# Reading a minibinder interface on Cas2

The surface we are looking at is mostly helical, with a patch of leucine, alanine and tyrosine side chains, several acidic residues and a good many arginines. It belongs to the CRISPR-associated endoribonuclease Cas2 from Chloroflexota, and a 92-residue minibinder is modelled against it. Every structure and binding effect here comes from computation, and none has been measured.

Here is the target: MGRCLVVYDISHDRTRTRVADLCLDYGLDRIQYSAFLGTLARTHQEELMLAIRRLLRRHGGNVQLYPLCAKDWAERQVIDLPPRGEAQSITARSKGNASDEDVDHHL

And here is the starting binder: LPVDYPRVLDRVSKRVKNPKLIAEIMRNAAELLEELSKKFKEWLRKSDEEGDKMTDEEARRFYEEYEEAAKEINKKIDKTIEETIEEWRRRQ

Predicted structure:
Amino acid sequence: MGRCLVVYDISHDRTRTRVADLCLDYGLDRIQYSAFLGTLARTHQEELMLAIRRLLRRHGGNVQLYPLCAKDWAERQVIDLPPRGEAQSITARSKGNASDEDVDHHL
Amino acid sequence: LPVDYPRVLDRVSKRVKNPKLIAEIMRNAAELLEELSKKFKEWLRKSDEEGDKMTDEEARRFYEEYEEAAKEINKKIDKTIEETIEEWRRRQ
Repeated sequence: MGRCLVVYDISHDRTRTRVADLCLDYGLDRIQYSAFLGTLARTHQEELMLAIRRLLRRHGGNVQLYPLCAKDWAERQVIDLPPRGEAQSITARSKGNASDEDVDHHL
Repeated sequence: LPVDYPRVLDRVSKRVKNPKLIAEIMRNAAELLEELSKKFKEWLRKSDEEGDKMTDEEARRFYEEYEEAAKEINKKIDKTIEETIEEWRRRQ
């Protein structure tokens, strides 16, 4: 199993959605609009890239996969600050999203 | 592992915390996940072997056939998830 980062720049909307869905199907986590990060065996990394090549047949695009060593994965740094001027309309949606969870609480 | 297995496991794990129930759900969905993976790999294999001979429209239609089949299989997986959860609740 190996850690990998997949990043892409795809202009065609349907193709971009299909590539993102494929990354999710392989179990990668979306970390940015066009960036996915996770763990894949080498054979699955190769299969993923082959499938992406086929999805890009008509409209093209740029997709890159970087294998990452365990040390660099563990030491990544994250900054996640909301824009100061952004409206706070999300507070009610966050509580509503929690109520939308279909979590079975039968213990 | 079938394609989509990690995505489905993640979706189930966000809803269900009991590991025995998660395992039962994934067990009950196993044949559908294998079917889904087979459909995907058939598309990928044919696209790799015959893609140079296809027109763009033929290639698009071929992917769309896979996409529709995958949608139907995923509906069955979703139904299996719900039914397994409901059966488990009745046993509690």

Each design is made from the best one so far, which I call the template, and is compared with it. Mutations always refer to the binder.

## Helix 1 and the target's aspartates

We begin with R15P, in the binder's first helix, where Arg15 only grazes target Asp102, Val103 and Asp104. Predicted binding is greatly reduced, and no reliable bound arrangement emerges. So faint a contact seems unlikely to explain that. Proline lacks the backbone hydrogen a helix uses, so it probably disturbs the fold.

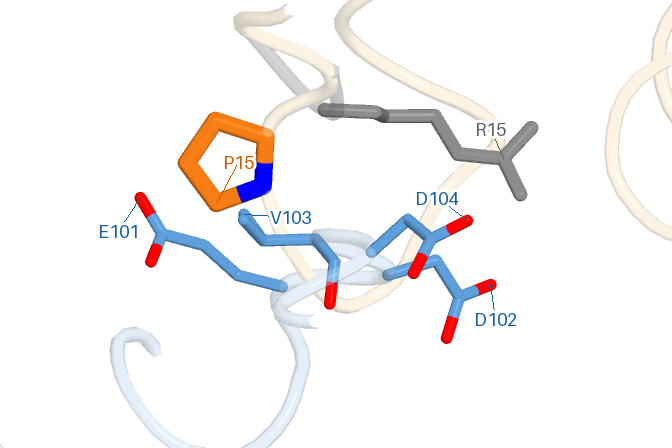
R15P overlaid on the template's pose near target Glu101 to Asp104, with the old side chain gray, the new one orange and target residues blue. In every panel, a dashed line is a polar contact in that particular model; the discussion ignores those that don't recur across predictions.

Next comes R7N. Binder Arg7 forms salt bridges with target Asp21 and Asp25, hydrogen-bonds to the Asp21 backbone and lies against Leu24 and Asp25. This design scores far below the template and cannot be placed with confidence. Asparagine is presumably too short, and lacks the charge, to span those aspartates.

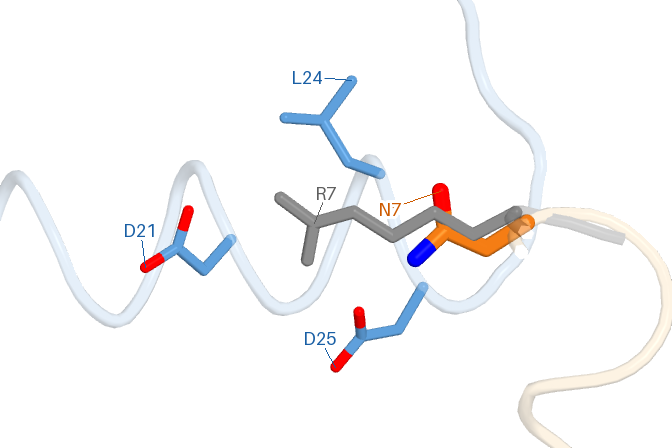
R7N overlaid on the template's pose, with target Asp21, Leu24 and Asp25.

## Along helix 2

K41N replaces a binder lysine that forms a salt bridge with target Glu47. Computed binding goes down sharply, leaving no dependable pose. The charge pair may matter in this particular template, or asparagine may simply sit poorly in a helix.

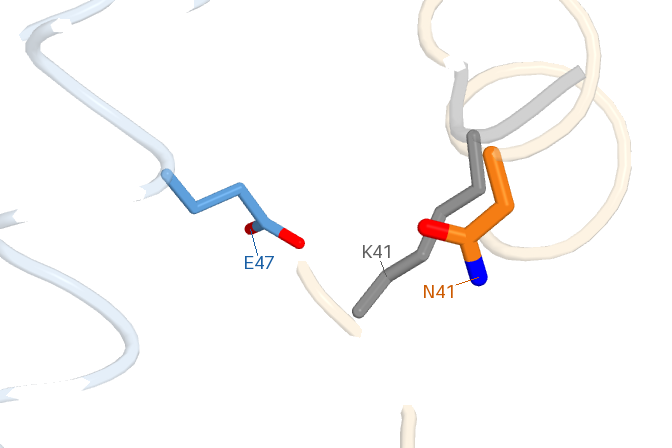
K41N overlaid on the template's pose, beside target Glu47.

Now take W43Y. Binder Trp43 rests on target Ala51, Arg54 and Leu55. The predicted effect is strongly negative, and the binder's position becomes uncertain. Tyrosine is also aromatic, but its smaller ring probably cannot cover the same patch.

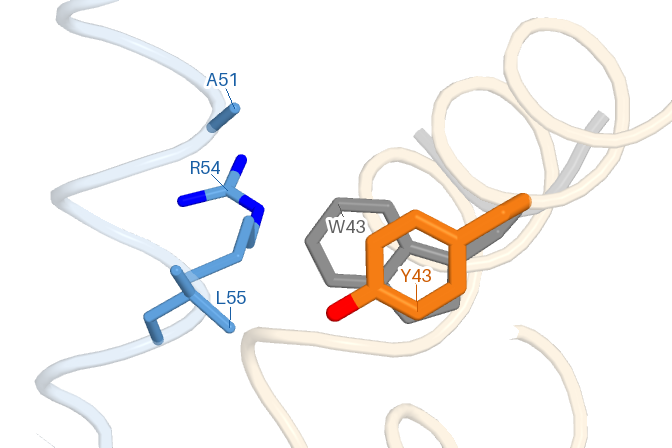
W43Y overlaid on the template's pose, with target Ala51, Arg54 and Leu55.

With L36K we change a binder leucine that has no lasting contact with the target. Predicted binding is improved, and this becomes the template. The lysine has no steady partner either, so contacts do not explain the gain.

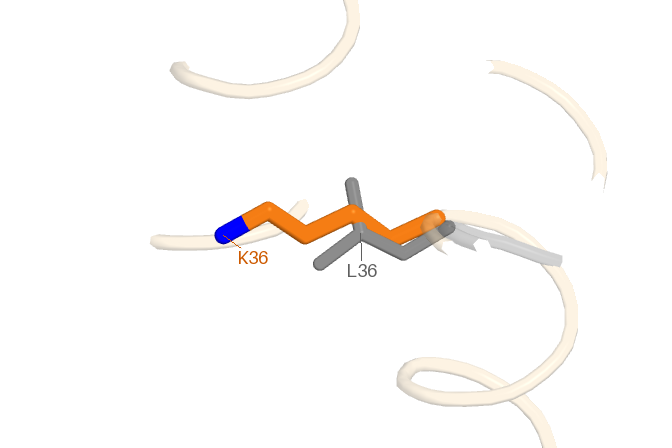
L36K, with no target residue near enough to draw.

## The charged flanks and the N-terminal loop

K41H and E67L arrive together. In this template binder Lys41 only brushes target Glu47, while Glu67, on binder helix 3, forms salt bridges with target Arg14 and Arg18. The pair scores far below the template, without a trustworthy pose. Removing an acid that faces arginines is a plausible cause, though we cannot separate the mutations.

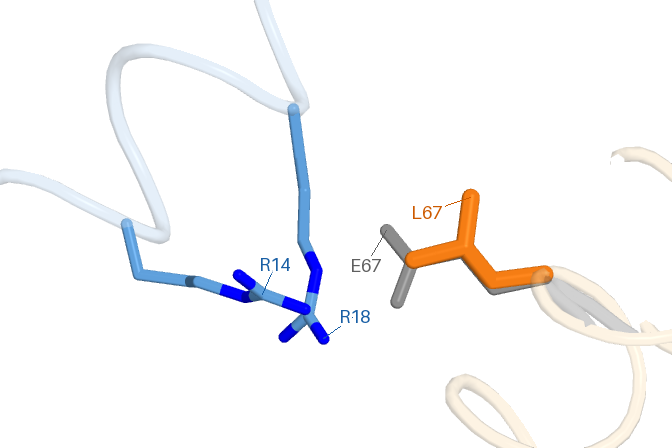
E67L overlaid on the template's pose, with target Arg14 and Arg18.

Another design combines V3K and R7W. Val3, in the binder's opening loop, touches target Tyr26, and binder Arg7 holds target Asp21 and Asp25. Computed binding drops steeply, and no clear placement is found. Tryptophan cannot replace those salt bridges, but the new lysine may share the blame.

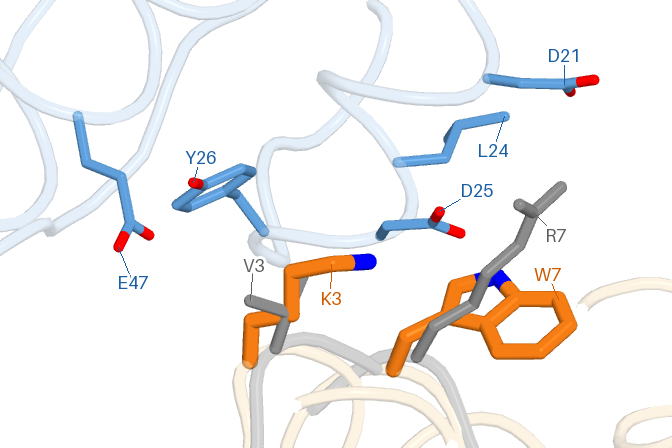
R7W and V3K overlaid on the template's pose, with target Asp21, Leu24, Asp25, Tyr26 and Glu47.

What about V3I with S47D? Binder Val3 leans on target Tyr26, and Ser47, in binder helix 2, on target Arg54. The predicted effect is large and negative. Without a credible model of the complex, contacts cannot tell us whether the extra bulk or the new charge is responsible.

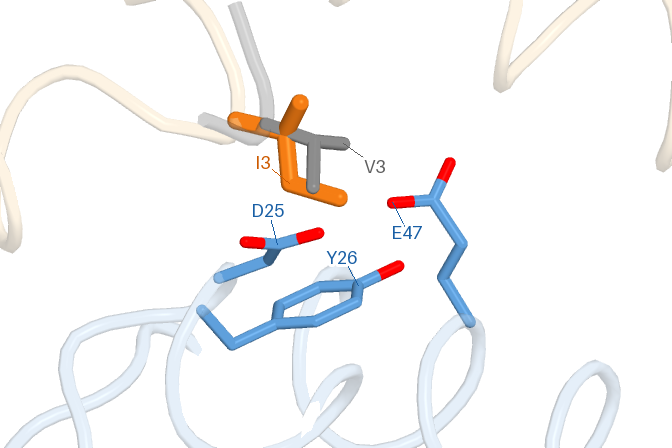
V3I with target Asp25, Tyr26 and Glu47.

D4G removes the side chain of a binder loop aspartate that sits against target Asp25. This design scores far above the template and takes its place. Binder Gly4 makes a backbone-to-backbone hydrogen bond with Asp25, and binder Lys36 now forms a salt bridge with that same residue. Meanwhile, binder Arg7 loses its hydrogen bond to the target Asp21 backbone, and binder Asp10 approaches the like-charged target Asp29. Glycine probably helps by relieving repulsion at Asp25 and letting the loop settle closer.

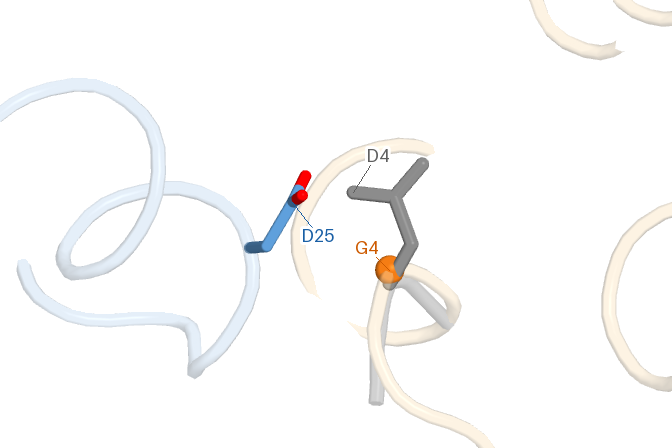
D4G beside target Asp25, with the old binder overlaid on the new pose.

Now consider R7F with E67Y. Binder Arg7 still pairs with target Asp21 and Asp25, and binder Glu67 with target Arg18. Predicted binding is severely reduced, with no convincing pose. Both mutations trade a matched charge for an aromatic ring, so either could be costly.

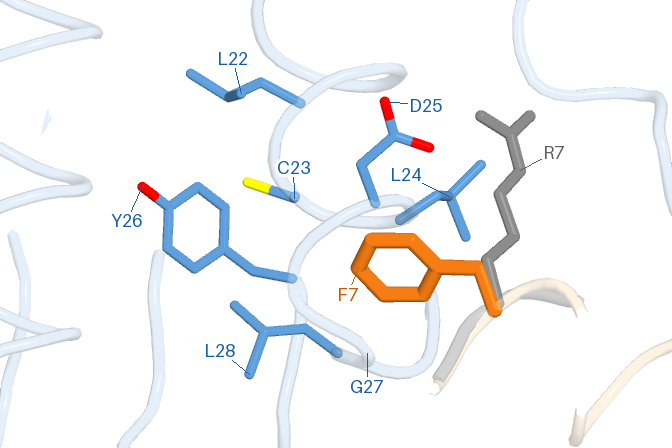
R7F overlaid on the template's pose, with target Leu22 through Leu28.

## Facing the target's Glu47 to Arg57 helix

R11K is paired with S47D. Arg11, in binder helix 1, has no persistent partner, and binder Ser47 touches target Arg54. Computed binding goes down. Yet binder Asp47 keeps that contact and adds salt bridges to target Arg54 and Arg57, while binder Lys11 stays unengaged. Elsewhere, binder Lys71 comes near target Arg14, a possible repulsion. Both designs containing Asp47 lose ground, perhaps because aspartate suits helices poorly, but neither isolates it.

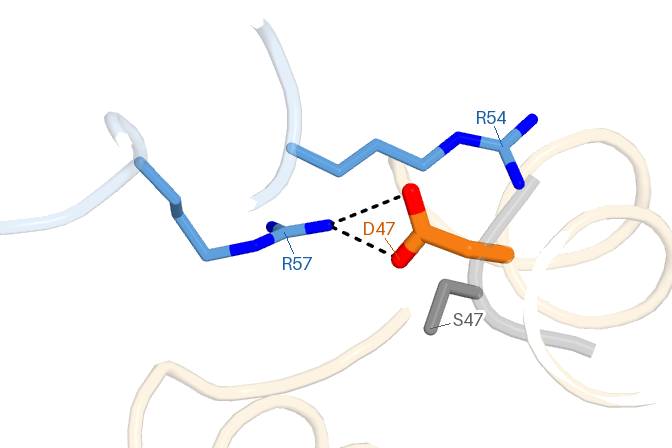
S47D with target Arg54 and Arg57.

K41Y returns us to the binder lysine that just skims target Glu47. Predicted binding is essentially unchanged, so the template stays. The tyrosine hydrogen-bonds to Glu47 and rests against it, but binder Phe40, Leu44 and Asp48 lose their packing with target Ala51, Glu47 and Leu50, respectively. The gains and losses may cancel. This template apparently needs no positive charge at position 41.

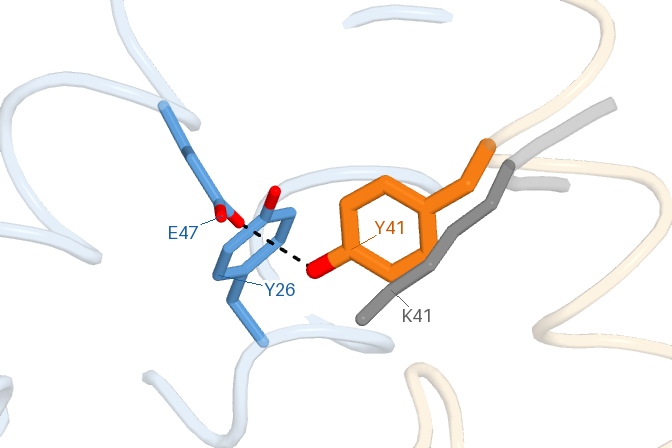
K41Y with target Tyr26 and Glu47.

Then we have D48V with R60E. Asp48, in binder helix 2, touches target Leu50 and forms a salt bridge with target Arg54; Arg60, in binder helix 3, makes no steady contact. The predicted effect is positive, and both mutations enter the template. Binder Val48 gives up the salt bridge but stays against Leu50. Binder Glu60 pairs with target Arg14 and Arg18, and binder Glu67 gains packing against Arg18. A nonpolar neighbour for leucine and an acid for the arginines both make sense, and either could account for the gain.

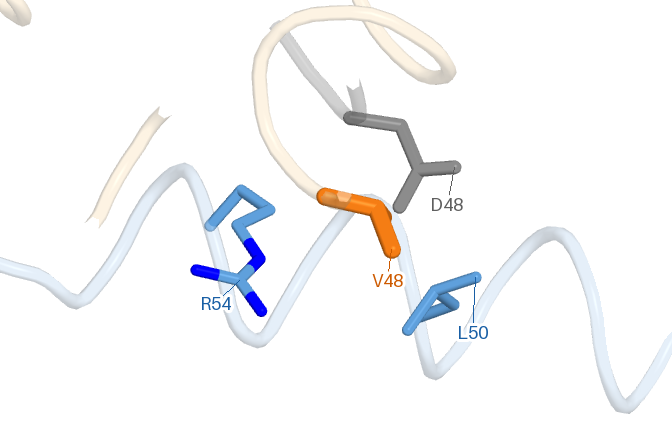
D48V with target Leu50 and Arg54.

D10K comes with K41M. Asp10, in binder helix 1, now has no regular contact, and binder Lys41 hardly reaches target Glu47. The design scores about level with the template and is not kept. Binder Lys10 gains a salt bridge to target Asp29 and a hydrogen bond to the target Gly27 backbone, while binder Met41 lies against Glu47. Binder Phe40 and Leu44 again lose contact with target Ala51 and Glu47, which may offset the additions.

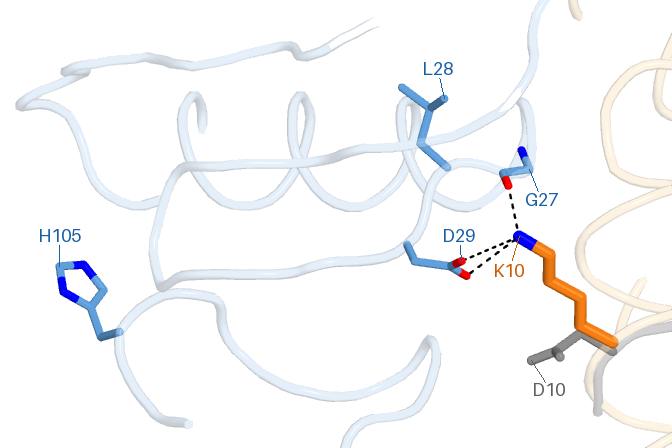
D10K with target Gly27, Leu28, Asp29 and His105.

## The nonpolar patch and target Arg18

Y63K alters a tyrosine on binder helix 3 that lies across target Arg18 and Leu55. Predicted binding is reduced. The lysine still touches Arg18, but loses Leu55 and sets one positive charge beside another. That repulsion and the lost packing are the likely reasons.

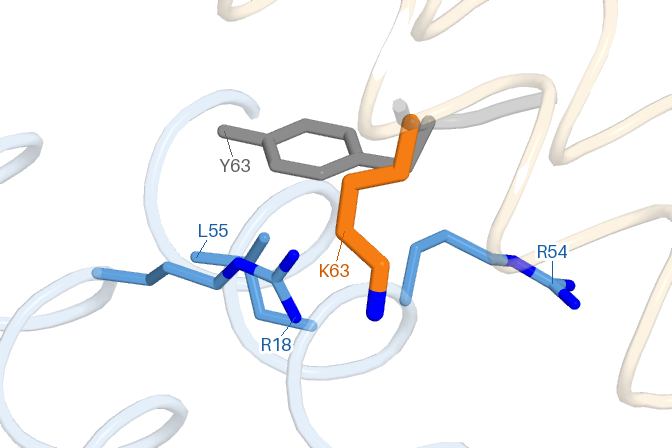
Y63K with target Arg18, Arg54 and Leu55.

F40A is combined with E60F. Phe40, in binder helix 2, nestles among target Leu22, Tyr26 and Ala51, and binder Glu60 pairs with target Arg14 and Arg18. Computed binding goes down a long way. Binder Ala40 no longer holds any steady contact, and binder Phe60 touches Arg18 without the salt bridges. Lost nonpolar packing and lost charge pairing may both contribute.

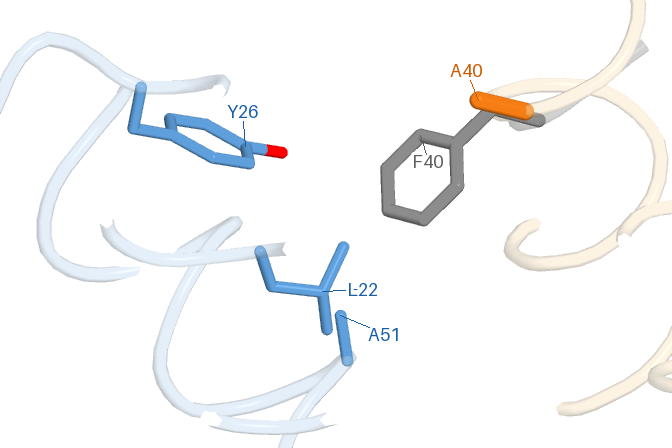
F40A with target Leu22, Tyr26 and Ala51.

## The interface as a whole

The best design carries D4G, L36K, D48V and R60E. It scores far above the start, and its interface is predicted with confidence.

Its sequence is: LPVGYPRVLDRVSKRVKNPKLIAEIMRNAAELLEEKSKKFKEWLRKSVEEGDKMTDEEAERFYEEYEEAAKEINKKIDKTIEETIEEWRRRQ

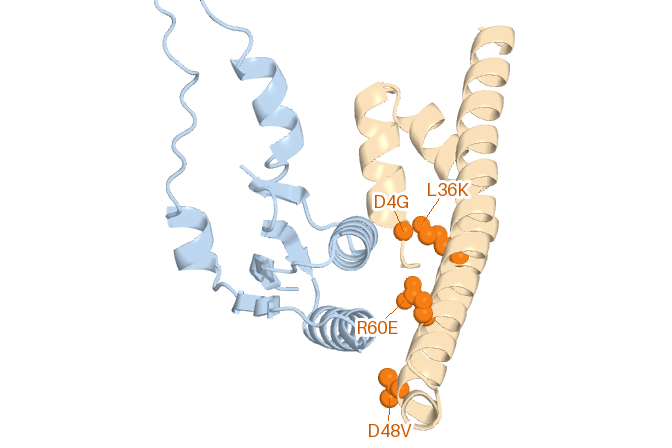
The final complex, with the target pale blue, the binder pale orange and side chains that differ from the start as orange spheres.

So what does this target want? Over its nonpolar patch, the predictions favor large aromatics at binder positions 40, 43 and 63, with Leu44 and Val48 alongside. Single mutations support Trp43 and Tyr63, whereas Phe40 is tested only in a pair.

Around the patch, they favor complementary charge. Binder Arg7 meets target Asp21 and Asp25, with binder Lys36 and a small, uncharged Gly4 also engaging Asp25. Binder Glu60, Glu64 and Glu67 face the target's Arg14 and Arg18 region. Target Arg57 is held by binder Asp56 and the backbone of residues 51, 54 and 55, although no mutation probes those positions.

The predictions argue against proline within helix 1, shrinking the aromatics, replacing binder Arg7 and placing like charges together. They also give no automatic reward for an extra salt bridge or hydrogen bond, so judge each new contact by what the rest of the interface gives up.